# Designing a minibinder against an EfeM/EfeO family lipoprotein

The target was a bacterial EfeM/EfeO family lipoprotein.

Target sequence: MKKLTTLLLASTLLIAACGNDDSKKDDSKTSKKDDGVKAELKQATKAYDKYTDEQLNEFLKGTEKFVKAIENNDMAQAKALYPKVRMYYERSEPVAEAFGDLDPKIDARLADMKEEKKEKEWSGYHKIEKALYEDKKIDDVTKKDAQQLLKDAKELHAKLIH

Starting binder sequence: QDRDAVEEIIRFLVRHALKALDKAERRRNEKDDDPDLRELREIMRKQGKENIEPIKDFIIKILKELGVEDPEEYFEDLFKEIKGQ

Modelled complex:
Amino acid sequence: MKKLTTLLLASTLLIAACGNDDSKKDDSKTSKKDDGVKAELKQATKAYDKYTDEQLNEFLKGTEKFVKAIENNDMAQAKALYPKVRMYYERSEPVAEAFGDLDPKIDARLADMKEEKKEKEWSGYHKIEKALYEDKKIDDVTKKDAQQLLKDAKELHAKLIH
Amino acid sequence: QDRDAVEEIIRFLVRHALKALDKAERRRNEKDDDPDLRELREIMRKQGKENIEPIKDFIIKILKELGVEDPEEYFEDLFKEIKGQ
């Protein structure tokens, strides 16, 4: 959201700069229209920022519960929480992708990591999903993967909130 | 020119919504013999479809504030245009 908000604010500033600050005769009508557009854009952006902040908060809270279930060897609870944690992340993902390298750490598939020859660095949702749904077990590797996910979720949240 | 900048932001959001939906659609098309994976795929597919609505609502709000005559039609036309890319 900060990057998207920055884009909108930069566009608003470009309007002011490109719109010619010389408020001469006929330009006053155009200046009023531009000022109204800037104000409405800021208002709409604020509403979207609020929405994505709420989703990011739910994402972090859900991830904390998900990771705790894994640490407690609670397969049923981990599977019950997982789709909702994914939902909140996916709602926030346009903003997360705009902000660099944390999205691959959270959301890369094994095939993506193999293509980049980084399979040993694979982390995030799909690795944990494989453990829960394909391997059907929680082991020490799964618990380390869960802790890494929580660390990355906290870092992402701190970068994107506000 | 200001409309161009706003349009670019709208297109950015539509592209990301379509990307999220495409991920959900790929999950639906995966072959799953395991009942738990089938259930997960279906939940994720439904959630992916629902996740477009907040982005659509935000875009519709912007289009209304800009004075677009038919914001719903504008959005649908843009969504189809970008989906066809």
């Amino acid at each position: 959201m900060k990057k998207l908000t920055t884009l909108l604010l930069a566009s608003t500033l470009l309007i002011a700069a490109c719109g010619n600050d010389d408020s001469k005769k006929d330009d006053s009508k155009t200046s009023k229209k531009d000022d109204g557009v800037k104000a409405e854009l800021k208002q709409a952006t604020k509403a979207y920022d609020k929405y994505t902040d709420e989703q990011l908060n739910e994402f972090l809270k859900g991830t904390e519960k998900f990771v705790k279930a894994i640490e407690n060897n609670d397969m049923a609870q981990a599977k019950a929480l997982y789709p909702k944690v994914r939902m909140y992340y996916e709602r926030s993902e346009p903003v997360a992708e705009a902000f660099g390298d944390l999205d691959p750490k959270i959301d890369a598939r094994l095939a993506d990591m193999k293509e980049e020859k980084k399979e040993k660095e694979w982390s995030g949702y799909h690795k944990i999903e494989k453990a829960l749904y394909e391997d059907k077990k929680i082991d020490d590797v799964t618990k380390k993967d869960a802790q890494q996910l929580l660390k990355d979720a906290k870092e992402l949240h701190a970068k994107l909130i506000h | 020119q200001d409309r161009d900048a706003v349009e670019e932001i709208i297109r950015f959001l539509v592209r990301h919504a379509l990307k999220a939906l495409d991920k959900a659609e790929r999950r639906r098309n995966e072959k799953d013999d395991d009942p738990d994976l089938r259930e997960l795929r279906e939940i994720m597919r439904k959630q992916g479809k629902e996740n477009i609505e907040p982005i659509k609502d935000f875009i519709i709000k912007i289009l209304k504030e800009l004075g677009v005559e038919d914001p719903e039609e504008y959005f649908e036309d843009l969504f189809k245009e970008i989906k066809g890319q």

All structures and outcomes below were computed predictions, not measurements.

## Round 1

Binder Asn51 was changed to Tyr and Phe58 to Gln. In the starting design, the first reference, Asn51 hydrogen-bonded to target Arg91, and Phe58 lay against target Ala44 and Tyr48.

With these replacements, predicted affinity for the target fell. No reliable binding pose emerged, so crowding by tyrosine and loss of phenylalanine's nonpolar surface were only possible explanations.

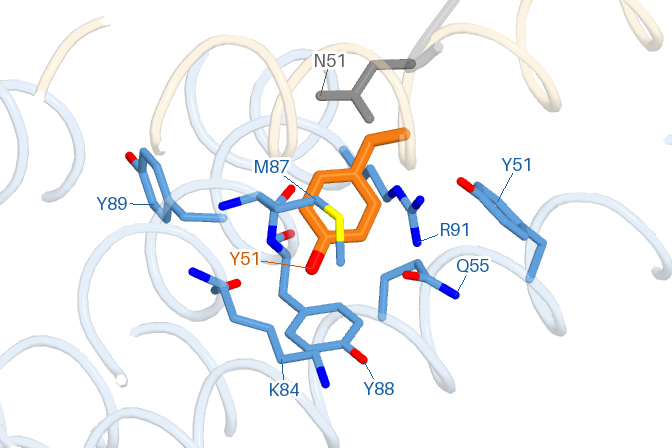
Asn51 to Tyr, overlaid on the reference pose, with the old side chain gray, the new one orange and target residues, including Met87 and Arg91, blue. Each close-up shows one of several predicted models, with close polar atoms joined by dashes; the discussion ignores those that don't recur across predictions.

## Round 2

The binder replacements were Arg27 to Val, Leu40 to Phe and Ile62 to Arg. Arg27 had sat near the like-charged target Arg86 and Arg109, Leu40 among target Tyr82, Pro83, Glu129 and Tyr133, and Ile62 against target Ala44.

Versus the reference, the variant was predicted to bind far worse, and its placement was uncertain. Any relief of repulsion may have been outweighed by a ring too bulky for leucine's niche, or by a charge facing alanine.

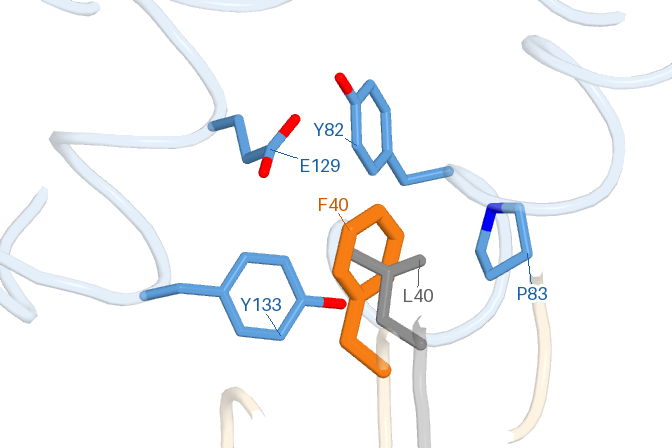
Leu40 to Phe, with target Tyr82, Pro83, Glu129 and Tyr133.

## Round 3

Binder Arg41 went to Glu and Asn51 to Lys. Arg41 had formed a salt bridge with target Glu129, and Asn51 a hydrogen bond with target Arg91.

Against the reference, the variant lost on predicted affinity. In a shifted pose, Glu41 found no lasting partner, while Lys51 touched target Met87, paired with Glu90 and made a backbone hydrogen bond with Arg91. These gains apparently did not cover the losses, which included binder Asp36's contact with target Tyr133.

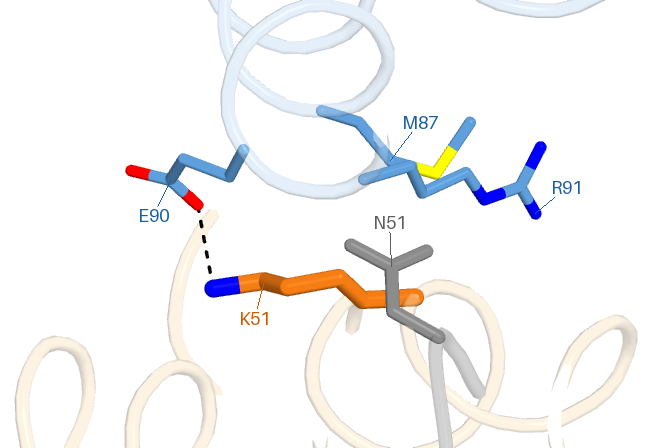
Asn51 to Lys, with target Met87, Glu90 and Arg91.

## Round 4

This round changed binder Asp34 to Leu and Ile62 to Glu. Asp34, in the loop between the helices, had paired with target Lys136, and Ile62 had touched target Ala44.

Of the two designs, the variant was the weaker predicted binder. Its contacts could not be assigned, but removing a salt bridge and putting a charge at a nonpolar contact were both plausible costs.

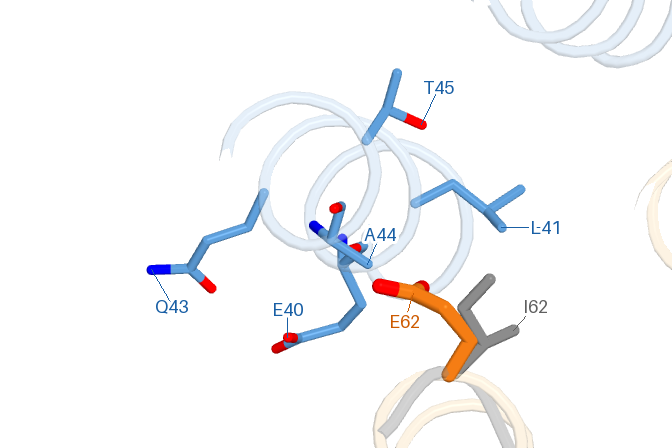
Ile62 to Glu, overlaid on the reference pose, with target Glu40, Leu41 and Ala44.

## Round 5

In the binder's second helix, Leu37 went to Ile and Gln47 to Met. Leu37 had rested on target Tyr133, while Gln47 had touched target Met87 and hydrogen-bonded to the backbone of target Pro83.

With this pair, computed affinity fell sharply, and no dependable pose was found. Modest replacements can still matter: isoleucine branches closer to the backbone than leucine, and methionine's side chain cannot donate a hydrogen bond. Either difference could have contributed.

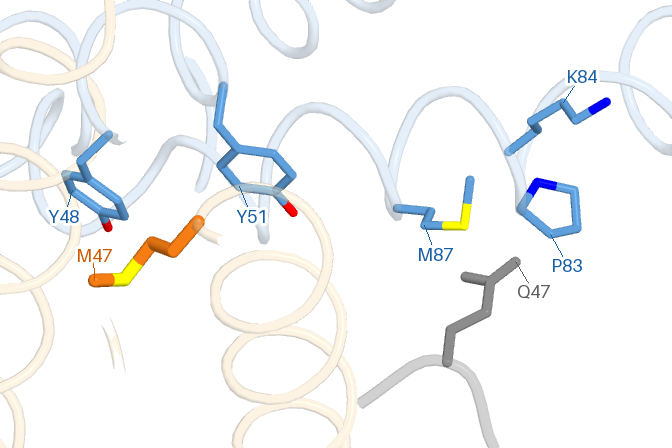
Gln47 to Met, overlaid on the reference pose, with target Pro83, Lys84 and Met87.

## Round 6

Binder Asp36 was changed to His and Ile55 to Ser. Asp36 had paired with target Lys79 and leaned on Tyr133, whereas Ile55 had only grazed target Pro94.

Versus the reference, the variant was expected to bind worse. Its pose was unresolved. Histidine probably forfeited the salt bridge, and serine may have made the helix less stable.

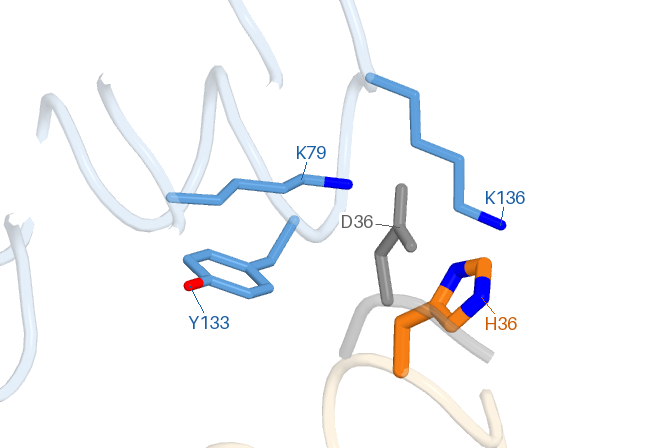
Asp36 to His, with target Lys79, Tyr133 and Lys136.

## Round 7

The binder replacements were His16 to Phe, Arg41 to Tyr and Phe58 to Glu. His16 had touched target Pro94 and hydrogen-bonded to Glu97. Arg41 had paired with target Glu129, and Phe58 had covered target Ala44 and Tyr48.

Against the reference, this variant lost on modelled affinity and could not be placed reliably. Giving up polar partners while bringing a charge to a nonpolar patch offered a possible reason.

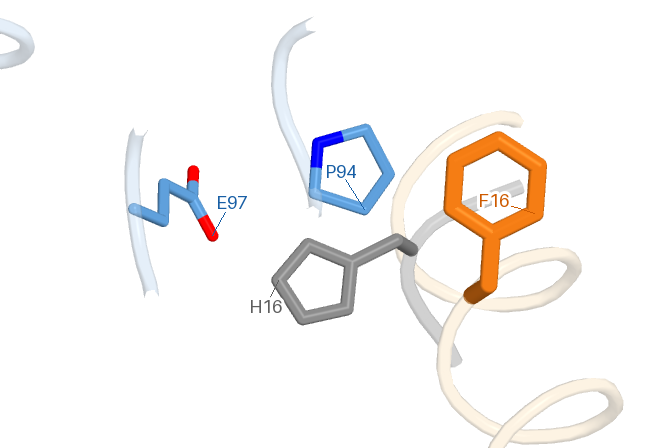
His16 to Phe, with target Pro94 and Glu97.

## Round 8

Binder Leu13 went to Ile, Asp36 to Ala and Asn51 to Arg. Leu13 had contacted target Tyr48, Asp36 target Lys79 and Tyr133, and Asn51 target Arg91.

Set beside the reference, the variant was a much weaker predicted binder, with no trustworthy pose. Alanine could not keep the salt bridge to target Lys79, and the new arginine may have repelled target Arg91, but neither effect was isolated.

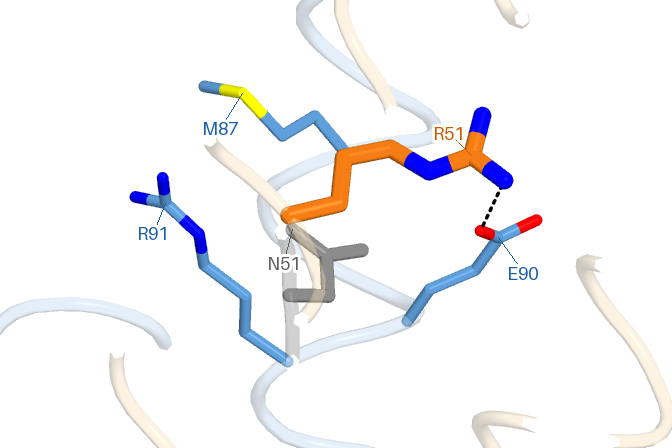
Asn51 to Arg, with target Met87, Glu90 and Arg91.

## Round 9

This round changed binder Gln1 to His and Phe12 to Gly. Gln1 had no persistent target contact, while Phe12 had lain against target Leu4.

With these replacements, predicted affinity dropped. Neither new residue held a contact, and binder Asn51 and Phe58 lost their packing against target Arg91 and Ala44, respectively. Glycine, which lacks a side chain and favors helices poorly, may have loosened the fit, although it was not tested alone.

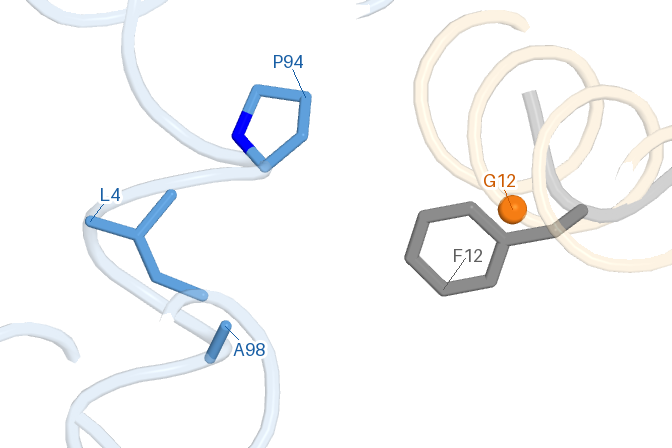
Phe12 to Gly, with target Leu4, Pro94 and Ala98.

## Round 10

Binder Lys19 went to Pro and Asn51 to Phe. Lys19 had formed a salt bridge with target Glu97, and Asn51 had hydrogen-bonded to target Arg91.

Versus the reference, the pair was predicted to bind worse. Pro19 made no stable contact, and Phe51 lay against target Tyr51 and Arg91. The binder shifted, gaining packing at its His16 and Lys23 but losing some at Phe12, Pro54 and Phe58. Lost polar bonds, or a helix distorted by proline, could have been responsible.

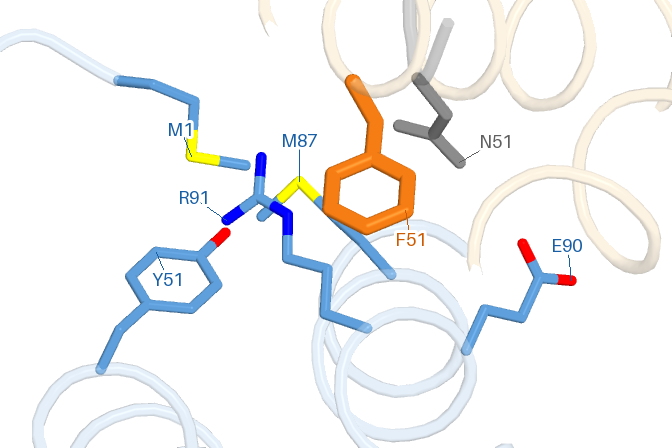
Asn51 to Phe, with target Tyr51, Met87, Glu90 and Arg91.

## Round 11

The binder replacements were His16 to Tyr and Ile55 to Val. His16 had engaged target Pro94 and Glu97, and Ile55 had just brushed Pro94.

Against the reference, the variant roughly tied on predicted affinity and was not kept. Tyr16 rested on target Glu93 and Pro94 and hydrogen-bonded to the backbone of Glu90, while Val55 skimmed target Tyr48. One hydrogen-bonding ring seemed able to stand in for another.

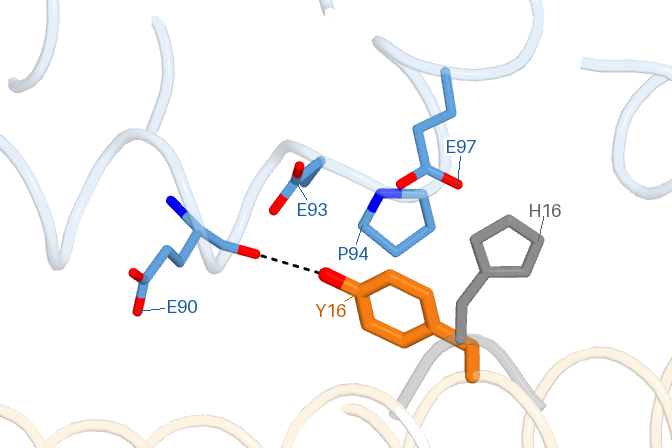
His16 to Tyr, with target Glu90, Glu93, Pro94 and Glu97.

## Round 12

Binder Lys23 was changed to Arg and Phe58 to Gly. Lys23 had formed salt bridges with target Glu93 and Asp107, and Phe58 had covered target Ala44 and Tyr48.

Compared with the reference, the variant bound more weakly in the prediction, and its pose was unclear. Arginine preserved the charge, so the missing ring was a natural suspect, though the two effects were not separated.

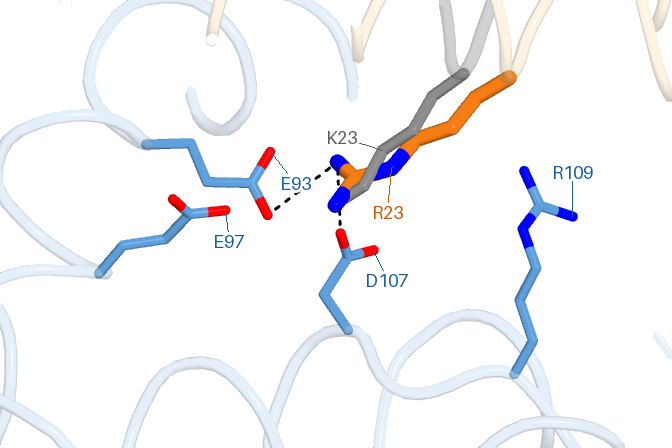
Lys23 to Arg, with target Glu93, Glu97, Asp107 and Arg109.

## Round 13

Binder Asp2 went to Lys, Pro54 to Gln and Glu65 to Arg. Asp2 had grazed target Asp34, Pro54 had rested on target Tyr51, and Glu65 had lain against the like-charged target Glu40.

With all three, predicted affinity stayed about where it was, and the starting design remained the reference. Arg65 paired with target Glu40, Lys2 had no regular partner, and Gln54 only skimmed target Tyr51 and Arg91. The pose moved, and binder Phe58 left target Ala44. Better charge matching may have been cancelled by poorer packing.

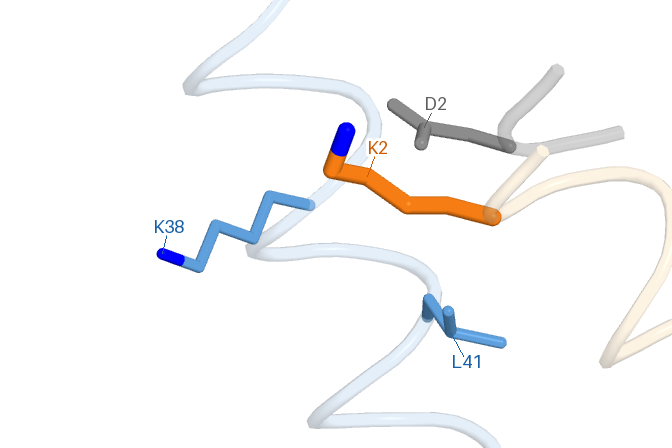
Asp2 to Lys, with the old binder overlaid on the new pose, beside target Lys38 and Leu41.

## Round 14

This round changed binder Gln47 to Asn and Pro54 to Ile. Gln47 had engaged target Met87 and the Pro83 backbone, and Pro54 had touched target Tyr51.

Versus the reference, the variant was predicted to bind far better, and it became the new reference. Asn47 still touched target Met87, and Ile54 target Tyr51. The pose shifted, parting binder Phe12 from target Leu4 and binder Arg27 from target Arg109, and breaking binder Asn51's hydrogen bond to target Arg91.

These contacts did not explain so large a gain. Exchanging proline for a nonpolar residue better suited to a helix may have steadied the backbone while preserving packing, but Asn47 could also have contributed.

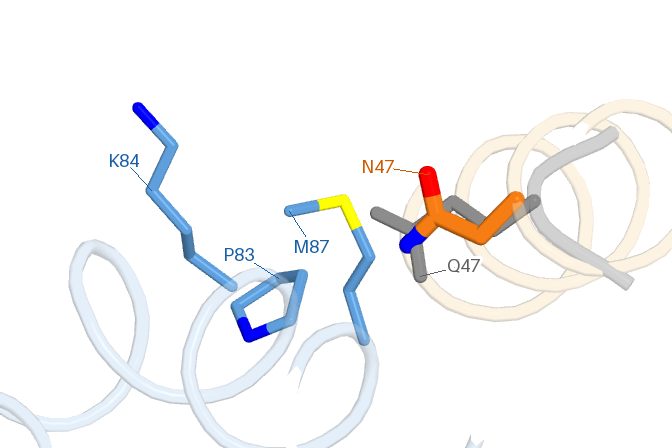
Gln47 to Asn, with target Pro83, Lys84 and Met87.

## Round 15

Binder Leu13 went to Arg, Lys23 to Ala and Ile62 to Val. Leu13 had touched target Tyr48, Lys23 had paired with target Glu93 and Asp107, and Ile62 had met target Ala44.

Against the new reference, the variant lost on computed affinity. In an altered pose, Arg13 still reached target Tyr48, but Ala23 only brushed target Arg109, and Val62 scarcely reached target Leu41 and Ala44. Lost salt bridges and thinner packing were likely costs.

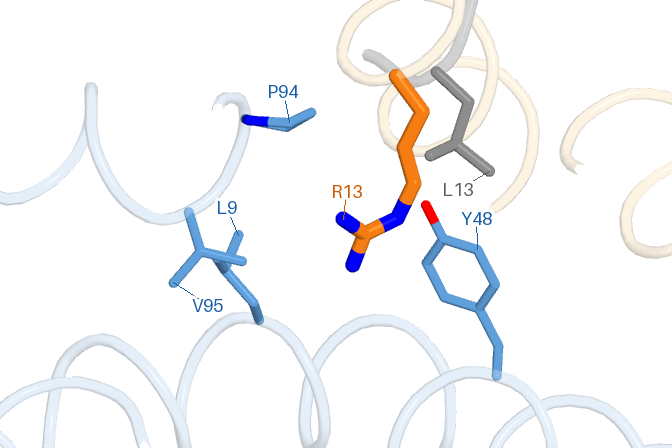
Leu13 to Arg, with the old binder overlaid on the new pose, beside target Leu9, Tyr48, Pro94 and Val95.

## Round 16

The binder replacements were Phe12 to Tyr, Arg27 to Tyr and Ile62 to Phe. In the reference, Phe12 touched target Pro94, Arg27 paired with target Glu90 but sat near Arg86, and Ile62 touched target Ala44.

Of the two designs, the variant was the tighter predicted binder, and it became the reference. Tyr12 lay against target Leu7 and Pro94 and hydrogen-bonded to the backbone of Pro94 and Ala98. Tyr27 hydrogen-bonded to target Arg86, and Phe62 spanned target Leu4, Ala44 and Thr45. The pose adjusted, adding contacts at binder Ile9, Leu13 and Ile54. New hydrogen bonds, reduced repulsion and broader packing may each have helped.

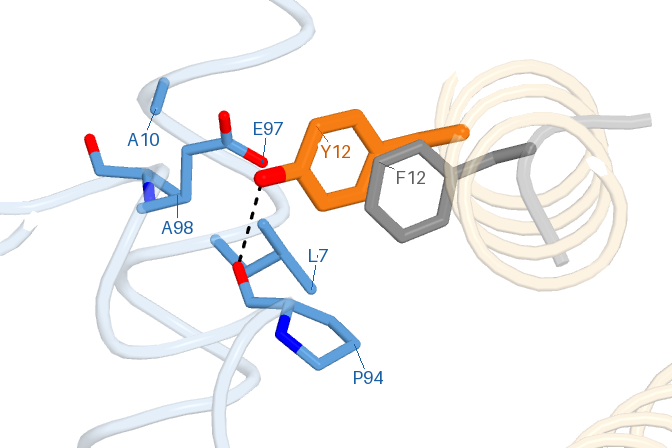
Phe12 to Tyr, with target Leu7, Pro94 and Ala98.

## Round 17

Binder Tyr12 was changed to Asn and Asp36 to Tyr. Tyr12 had engaged target Leu7, Pro94 and Ala98, while Asp36 had paired with target Lys79 and touched Tyr133.

With these replacements, predicted affinity fell steeply. Asn12 held no contact, Tyr36 only grazed target Lys79 and Tyr133, and binder Ile9 left target Leu7 as the pose moved. Asparagine was probably too short to replace the ring, and tyrosine lacked aspartate's charge.

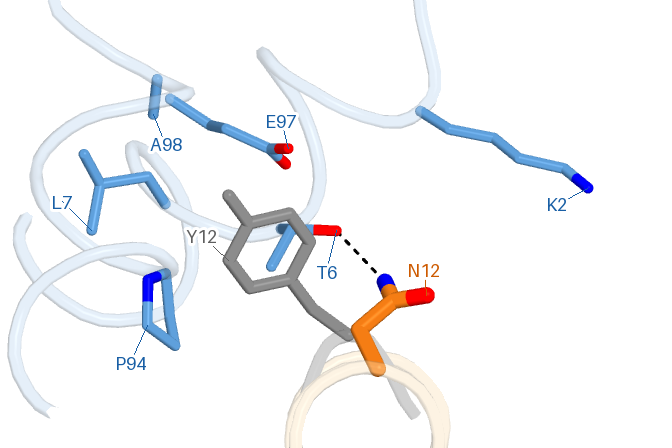
Tyr12 to Asn, with target Leu7, Pro94 and Ala98.

## Round 18

Binder Asp2 went to Lys, Ile54 to Val and Leu66 to Val. In the reference, Asp2 paired with target Lys38, Ile54 touched target Tyr51 and Arg91, and Leu66 touched target Leu41.

Versus the reference, the variant was predicted to bind worse. Lys2 touched target Val37 and paired with Glu40, but Val54 kept only target Tyr51, and Val66 made just glancing contacts. Binder Val6, Ile9 and Leu13 also lost packing as the pose shifted. The new salt bridge apparently could not make up for the smaller nonpolar side chains.

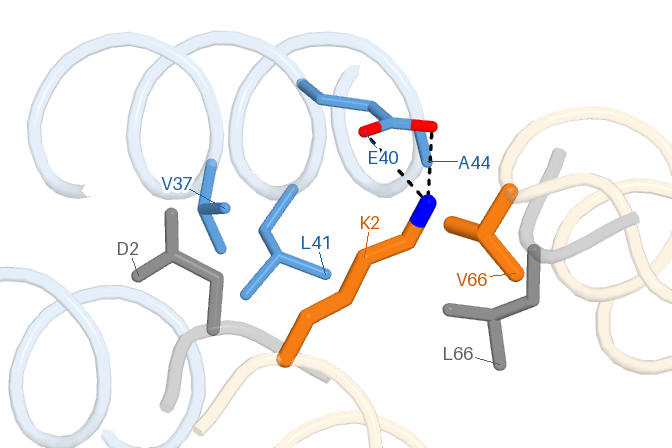
Asp2 to Lys and Leu66 to Val, with the old binder overlaid on the new pose, beside target Val37, Glu40, Leu41 and Ala44.

## The final design

The best design came from round 16, combining Phe12 to Tyr, Arg27 to Tyr and Ile62 to Phe with the earlier Gln47 to Asn and Pro54 to Ile. It was predicted to bind far better than the start, with a confidently modelled interface.

Final binder sequence: QDRDAVEEIIRYLVRHALKALDKAERYRNEKDDDPDLRELREIMRKNGKENIEIIKDFIIKFLKELGVEDPEEYFEDLFKEIKGQ

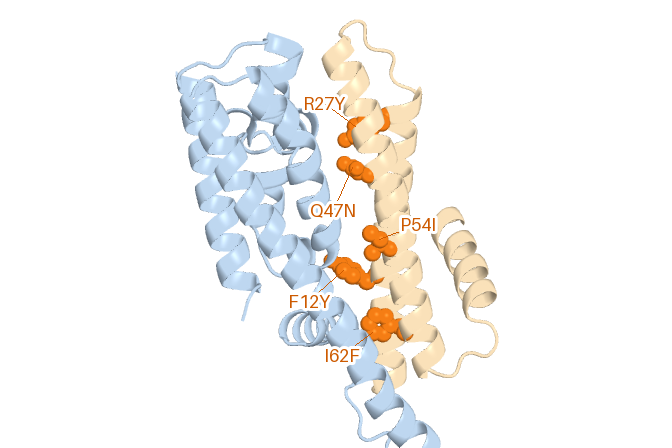
The final complex, with the target pale blue, the binder pale orange and side chains that differ from the start as orange spheres.

## What the predictions favored

Replacements always came in groups, so preferences at single positions remained inferences. On the binder's first helix, the predictions favored hydrogen-bonding rings: Tyr12 at target Pro94 and Ala98, His or Tyr at position 16 over target Pro94, and Tyr27 beside target Arg86. They also favored complementary charges, with binder Lys19 and Lys23 facing target Glu97, Glu93 and Asp107 and, further along the chain, binder Asp34 and Asp36 facing target Lys136 and Lys79.

On the second helix, they favored substantial nonpolar side chains: Leu37 and Leu40 around target Tyr133, and Ile54, Phe58, Phe62 and Leu66 along the target helix from Leu41 to Tyr51. Between these patches, the small amides of binder Asn47 and Asn51 suited the target backbone at Pro83 and Glu90.

The predictions disfavored variants that removed the ring at binder position 12 or 58, put a charged or smaller residue at 62, enlarged Asn51, or gave up the salt bridges at 19, 23, 34 or 36.